Side-chain changes in a nanobody against a Sphingomonas DUF4440 protein

A binder at this site on a DUF4440 domain-containing protein from Sphingomonas had to meet several kinds of chemistry at once. Leucines and aromatic rings lay beside a helix carrying both an arginine and a glutamate, while the surrounding glycine-rich loops offered mostly backbone. Structures and outcomes alike were computed, so everything said here about binding is a prediction.

The target: MTPAESAIRTARLHWNAAISAGDVEGVVGPITRDCVLVPAGGEPLVGRPAIVRAWRRLLAEGGRFVREVERVEAGEGVAAEIGRWRSDAGLAGTYFAEWREGGEGWRCSRELYVQLEG

The starting nanobody: QVQLVESGGGLVQAGGSLRLSCAASGFTISKYITHWYRQAPGKEREWVAAISRSGDKTHYADSVKGRFTISRDNAKNTVYLQMNSLKPEDTAVYYCNVRKGILLSPDDDYWGQGTQVTVSS

Predicted structure:
């Protein structure tokens, strides 16, 4: 396992723990300022403020979900992640993510969700 | 087309009960997460309750926990909100909301037109 892959898997574990705890600050900390999140069946959430609002709404409603990393491919300062997700509401699917390495470490810059169950 | 129609609102005295219904047409409501929201005059819309697709998990706002119960009836394509021990603070228009997935903007949700609940002291 490369150092980049190890760092990204660790960040995802911490991110999942923040979601489980309802920790809004921890949930939005791992993203870049210009991150784009594409939810399944919805419009892209462009930029940190839009993504923060979506997370606050989910957590305020008691919603929880987990991502499980399947594969990370790291290049020079950029990485791709593929995994599966499931929610406590019975929804599930796959996701794709892009990570960028900066001065403060790796942060997620893109996430795309595909719903397969539900 | 997808339609959500709330009903069961009305005027009730404090301590009373009402049951709200959200009837869906154009789709099978039990395939989606369903929520109840409410909006009091001059306030922002607030979340009240949620029921999972399977119906095995429910969630409630702290302000209604123990008094309200969300449920579903698959045969009638309908979700309910049983409201007991009503307080004047529960006065609001109540909205049914259907969500296709997670992390959606509210603009991507399906909303009903609302039903008025008025609780007199």
């Amino acid at each position: 396992m490369t150092p980049a892959e190890s760092a990204i898997r660790t960040a995802r574990l911490h991110w999942n723990a923040a979601i489980s705890a309802g920790d809004v600050e921890g949930v939005v900390g791992p993203i870049t300022r210009d991150c784009v999140l594409v939810p399944a069946g919805g419009e892209p959430l462009v930029g940190r403020p839009a993504i923060v609002r979506a997370w606050r709404r989910l957590l305020a409603e008691g919603g929880r979900f987990v991502r499980e990393v399947e594969r990370v491919e790291a290049g020079e300062g950029v990485a791709a992640e593929i995994g599966r997700w499931r929610s406590d509401a019975g929804l599930a699917g796959t996701y794709f993510a892009e990570w960028r390495e900066g001065g403060e470490g790796w942060r997620c810059s893109r996430e795309l969700y595909v719903q397969l169950e539900g | 087309q997808v339609q959500l129609v709330e009903s069961g609102g009305g005027l009730v005295q404090a301590g009373g009960s009402l049951r709200l219904s959200c009837a869906a047409s154009g789709f099978t409501i039990s395939k989606y997460i369903t929520h109840w929201y409410r909006q009091a005059p001059g306030k922002e819309r607030e979340w009240v309750a949620a029921i999972s697709r399977s119906g095995d998990k429910t969630h409630y706002a702290d302000s209604v926990k123990g008094r309200f119960t969300i449920s579903r009836d698959n045969a009638k394509n309908t979700v309910y909100l049983q409201m007991n021990s009503l307080k004047p603070e529960d006065t609001a228009v109540y909205y049914c909301n259907v969500r296709k997935g997670i992390l959606l903007s509210p603009d991507d949700d399906y909303w009903g037109q609302g039903t008025q609940v008025t609780v007199s002291s």

Numbering runs sequentially along each chain, with no antibody scheme. Every change was made in the binder, and each candidate was compared with its parent, the best design up to that point.

The first candidate was L103I+D108G. In the binder's CDR3, Leu103 lay against the target's Leu37, Ala54, Trp55, Leu58 and Phe65, while Asp108 rested on target Gly42 and hydrogen-bonded to the backbone of Glu43. The prediction suggested poorer binding, and no reliable pose emerged. Isoleucine's branch near the backbone may have fitted badly, or the missing carboxylate may have mattered.

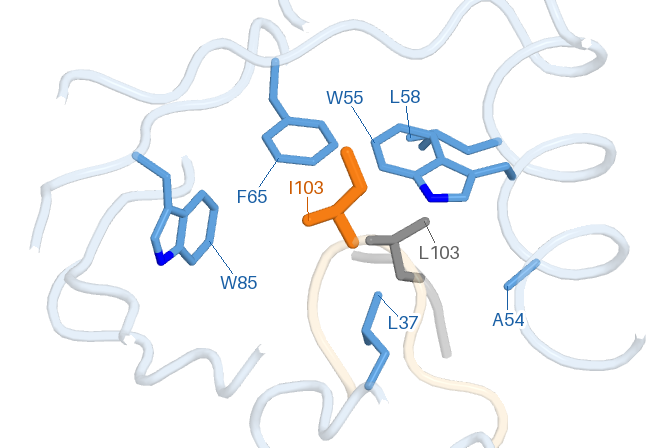
L103I laid onto the parent's pose near target Leu37, Trp55, Leu58 and Phe65, with the old side chain gray, the new one orange and target residues blue. Dashes in these pictures mark polar contacts in a single prediction; only those that persist from model to model count as bonds in the text.

S105T+D108N changed Ser105, which grazed the target's Leu45 and Arg57, and again replaced Asp108 beside Gly42 and Glu43. Together they brought a steep decline in predicted binding, with no dependable placement on the target. Asparagine keeps aspartate's size without its charge, so charge may have counted, though the added methyl at 105 could also have been responsible.

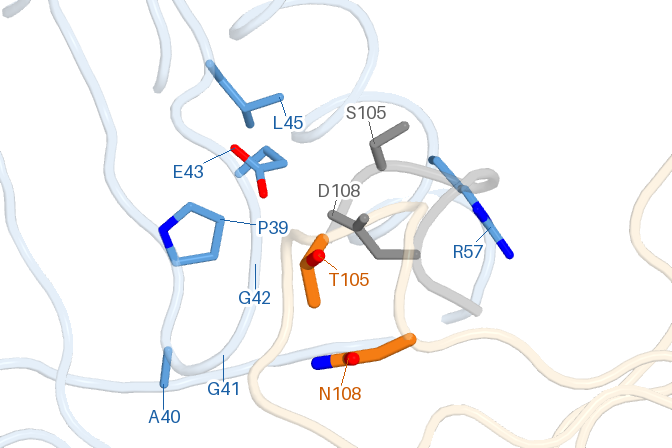
S105T+D108N with target Gly42, Glu43, Leu45 and Arg57.

R53Q+H59R+L103Y reached into CDR2. Binder Arg53 paired backbone to backbone with target Ala89, bonded to the Gly90 backbone and touched Gly118. Binder His59 lay on Gly62, and Leu103 sat in its hydrophobic patch. Computed affinity fell far below the parent's, and the pose was uncertain. Tyrosine may have been too bulky for the patch, but the three changes could not be separated.

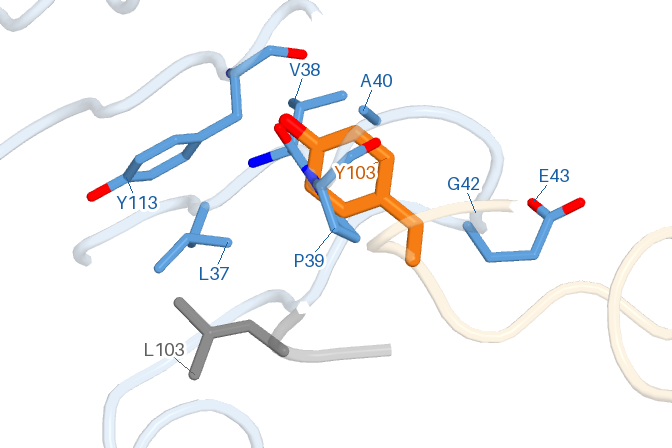
L103Y laid onto the parent's pose, with target Leu37, Pro39 and Tyr113.

R53N+K100L+I102L replaced the same Arg53 along with Lys100, whose backbone bonded to target Gln115, and Ile102, which lay against target Phe65 and Trp85. Modelling pointed to weaker binding and gave no trustworthy complex. A shorter residue at 53 or a differently branched one at 102 could have loosened the fit.

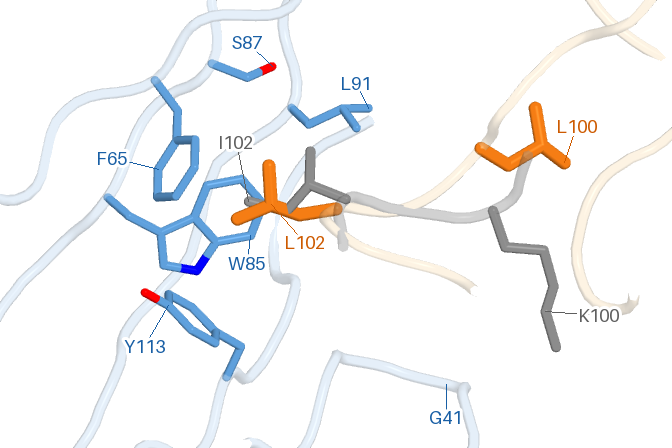
I102L and K100L with target Gly41, Phe65, Trp85 and Tyr113.

H35N+L103I altered His35 in CDR1, which leaned on target Glu61, and Leu103, in its patch around Trp55 and Leu58. The result was a large drop in expected binding, without a settled pose. Both residues paired with isoleucine so far had been contact residues, so its own share of the damage remained unknown.

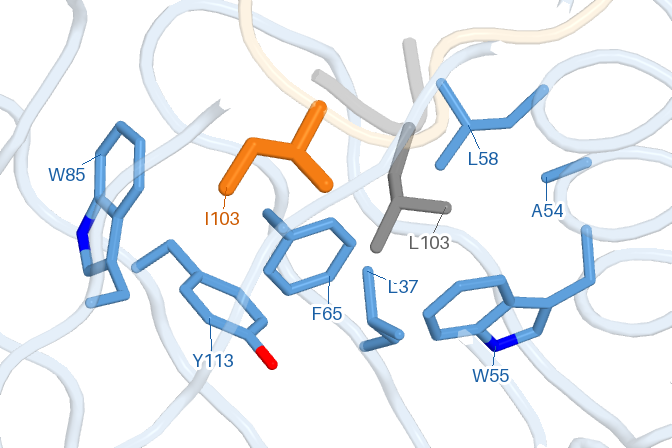
L103I with target Leu37, Trp55, Leu58 and Phe65.

D108E lengthened by one carbon the acid that rested on target Gly42 and bonded to the Glu43 backbone. Predicted affinity increased, and this candidate became the parent. Glu108 only brushed Gly41, Gly42 and Glu43. Binder Arg53 lost its bond to Gly90, and binder Ile102 its contact with Trp85. The charge was preserved, but these contacts did not explain the gain.

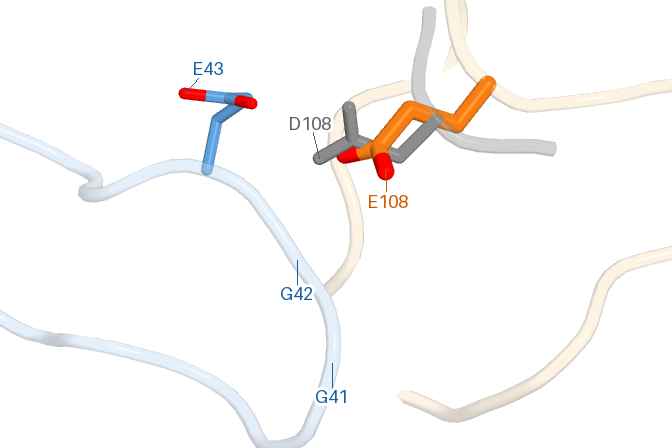
D108E with target Gly41, Gly42 and Glu43.

R99Q+L104G changed two residues facing the target's helix. Binder Arg99 formed a salt bridge with Glu61 and lay against Arg57 despite their like charges. Binder Leu104 touched Pro39 and bonded through its backbone to Arg57. The calculation indicated much poorer binding, with no credible pose. Glutamine cannot form a salt bridge, and glycine both removes packing and loosens a loop, so either could have been costly.

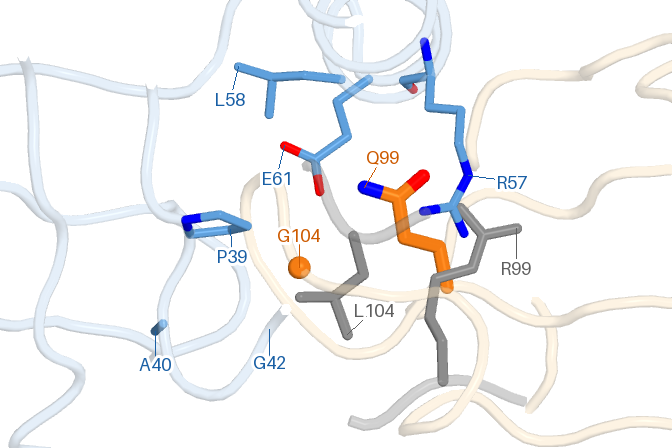
R99Q+L104G with target Pro39, Arg57 and Glu61.

L104T+S105R replaced Leu104, with its contacts to target Pro39 and Arg57, and Ser105, which now just skimmed Arg57. The pair improved predicted binding and was carried forward. Thr104 kept both of leucine's interactions, and Arg105 reached target Leu45. Elsewhere, binder Ile33 gained contact with Leu91, and Arg53 gained bonds to the backbones of Ala89 and Gly90. Arginine's long stem may have extended the interface while threonine held the loop's position, though neither was tested alone.

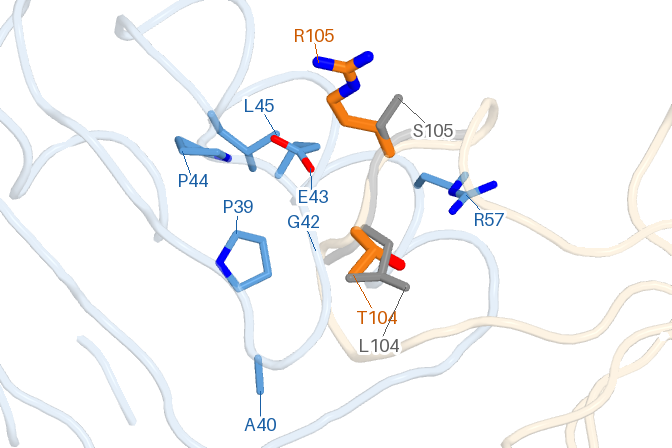
L104T+S105R with target Pro39, Leu45 and Arg57.

D109Y replaced the CDR3 aspartate that formed a salt bridge with target Arg57. Modelled affinity decreased sharply, and the binder could not be placed with confidence. This single change suggested that Arg57 needed a negative partner, perhaps especially with binder Arg99 so close. Tyrosine's bulk may have added to the cost.

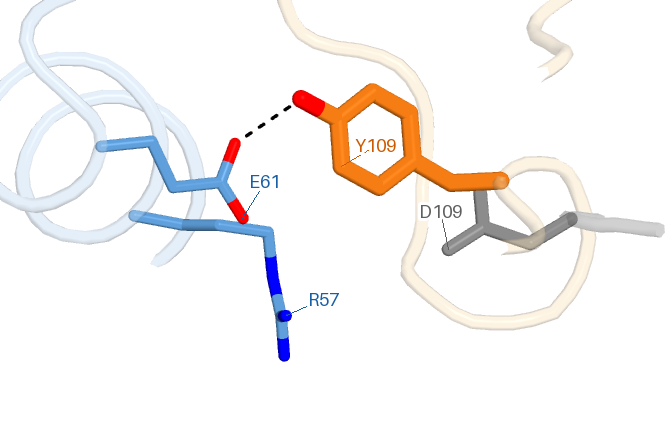
D109Y with target Arg57 and Glu61.

D56N neutralized a CDR2 aspartate that had no consistent contact with the target. The model suggested poorer binding. Asn56 made no lasting contact either, and binder Arg53 gained packing against Gly118. The contacts left the loss unexplained.

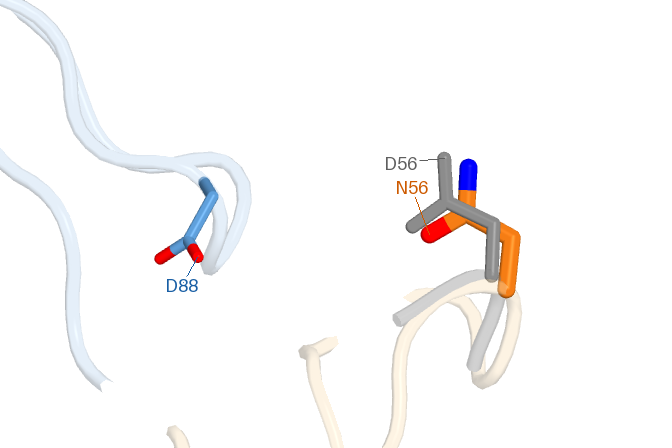
D56N with target Asp88.

A50P put proline at the base of CDR2, where Ala50 lightly touched target Glu61. A large decline in predicted binding followed. Pro50 had no stable contact. Binder His59 gained a bond to the Glu61 backbone, but His35 lost its packing on Glu61, and Arg53 its bonds to Ala89 and Gly90. Proline restricts the backbone and lacks an amide hydrogen, so it probably distorted the support for these residues.

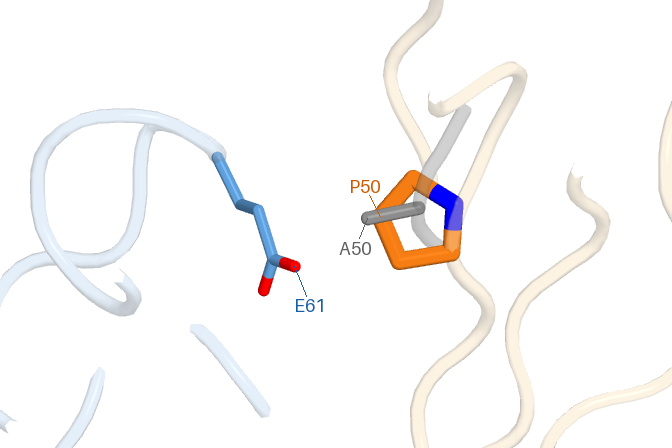
A50P with target Glu61.

I33S exchanged the CDR1 isoleucine lying on target Ala89 and Leu91 for a small polar residue. Expected affinity dropped far below the parent's. Ser33 no longer held contact with the target, binder Ser52 came off Ala89, and Arg53 lost its backbone pairing there. New contacts from Arg53 to Gly118 and from Arg105 to the Pro44 backbone did not compensate. Isoleucine's nonpolar bulk seemed to seat CDR2 as well as cover its own patch.

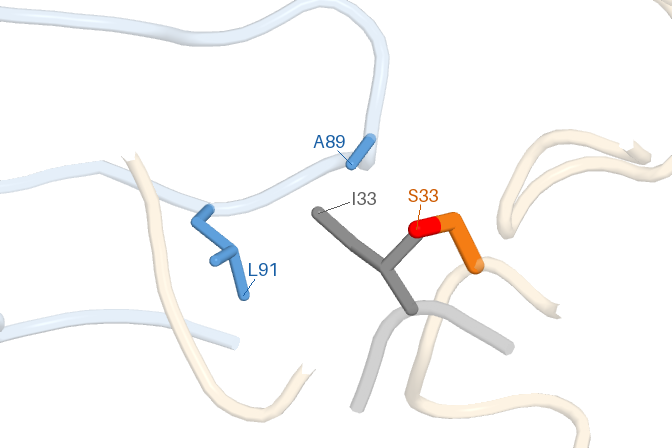
I33S with target Ala89 and Leu91.

R53L+K57T+I102T changed three contact residues. In this parent, Arg53 bonded to the backbones of target Ala89, Gly90 and Gly118 and touched Leu91. Lys57 lay on target Asp88, and Ile102 on Leu58, Phe65, Trp85 and Leu91. The prediction was for much weaker binding, with no convincing pose. Leucine's side chain cannot donate hydrogen bonds and threonine brings a hydroxyl to a greasy surface, either of which might explain it.

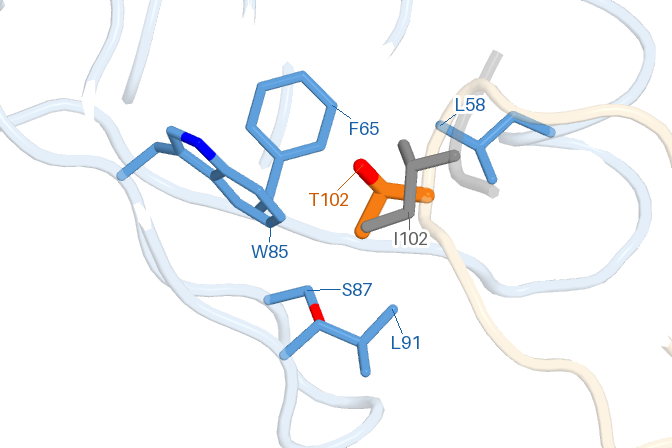
I102T with target Leu58, Phe65, Trp85 and Leu91.

E108I replaced a glutamate that by now rested on target Gly42 and Glu43 and bonded to the Glu43 backbone, despite the nearby like charge. Predicted binding declined steeply, and no clear pose remained. Isoleucine would remove that repulsion but cannot hydrogen-bond through its side chain, suggesting that polar contact with this loop was worth more.

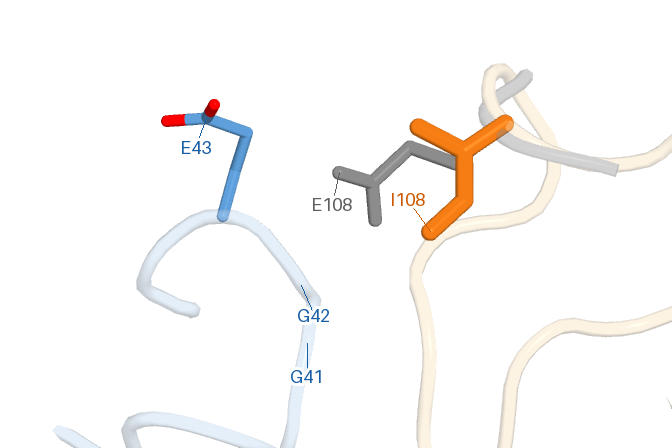
E108I with target Gly41, Gly42 and Glu43.

G101P+L103I changed Gly101, which grazed target Ala40, and Leu103, which lay on Leu37, Ala54, Trp55 and Leu58. Computed affinity decreased greatly, leaving the pose unresolved. Proline may have forbidden a bend that glycine allowed, and isoleucine again may have fitted the patch poorly.

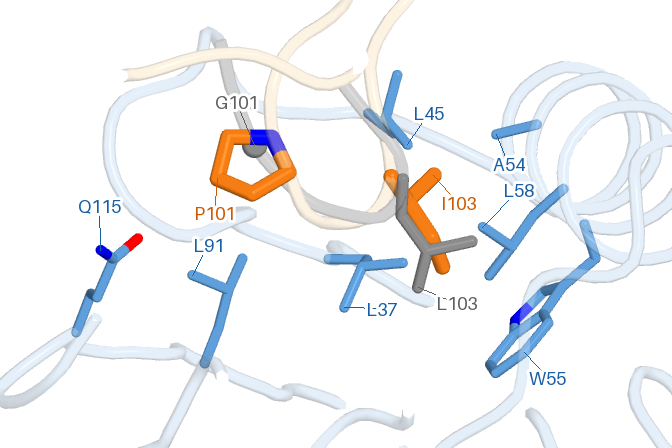
G101P+L103I with target Leu37, Trp55 and Leu58.

K57V+K100L+E108D replaced Lys57, which lay on target Asp88, Lys100, now bonded to the Gly41 backbone, and Glu108, beside Gly42 and Glu43. The calculation favored this candidate over the parent, and it was kept. Val57 hardly met Asp88, and Leu100 only brushed Ala40, Gly41 and Gln115. Asp108 lay on Gly42 and bonded to the Glu43 backbone without the close like-charge approach. Binder Thr104 added a bond to Arg57, while Ile102 gained Tyr113 and lost Leu58 and Leu91. Reduced repulsion may have helped, but glutamate had earlier been preferred at 108, so the benefit probably depended on the accompanying changes.

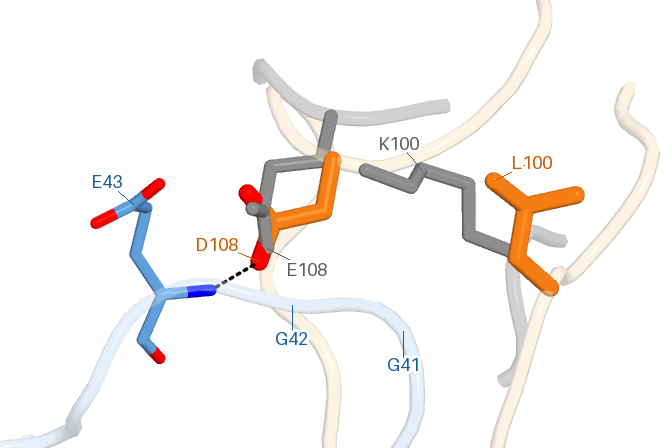
E108D and K100L with target Gly41, Gly42 and Glu43.

That candidate was the best overall, with a confidently modelled interface and far better predicted binding than the start. It carried K57V+K100L+L104T+S105R, with position 108 back at aspartate.

The final nanobody: QVQLVESGGGLVQAGGSLRLSCAASGFTISKYITHWYRQAPGKEREWVAAISRSGDVTHYADSVKGRFTISRDNAKNTVYLQMNSLKPEDTAVYYCNVRLGILTRPDDDYWGQGTQVTVSS

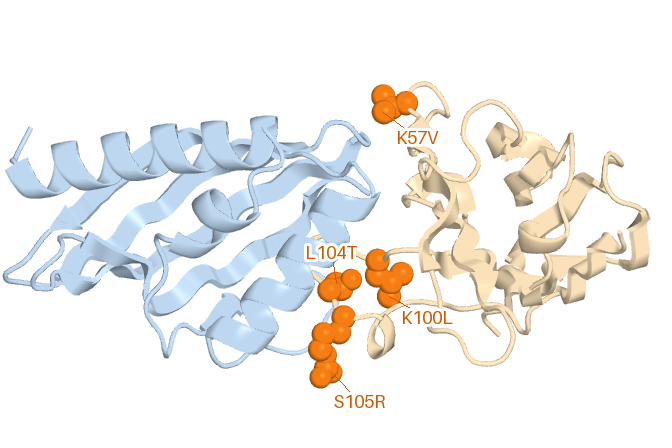
The final complex, with the target pale blue, the binder pale orange and side chains that differ from the start as orange spheres.

The predictions favored a nonpolar core in the binder, with Leu103 against the target's Leu37, Ala54, Trp55, Leu58 and Phe65, and Ile102 against Phe65, Trp85 and Tyr113. Every candidate altering either fared worse, though always with other changes present. Single changes gave firmer support to a bulky hydrophobe at binder position 33, over Ala89 and Leu91, and to an acid at 109, opposite Arg57. The target's Glu61 was met by binder Arg99, His35 and Tyr37.

At the edges, the predictions favored partners for exposed target backbone: Arg53 at Ala89 and Gly90, and an acid of either length at 108 beside Gly42 and Glu43. Thr104 and Arg105 were favored as a pair, and the lysines at 57 and 100 could be replaced in combination. The changes to avoid were a small polar residue at 33, a hydrophobe at 108, tyrosine at 109, proline at 50 and, for reasons the contacts did not reveal, asparagine at 56.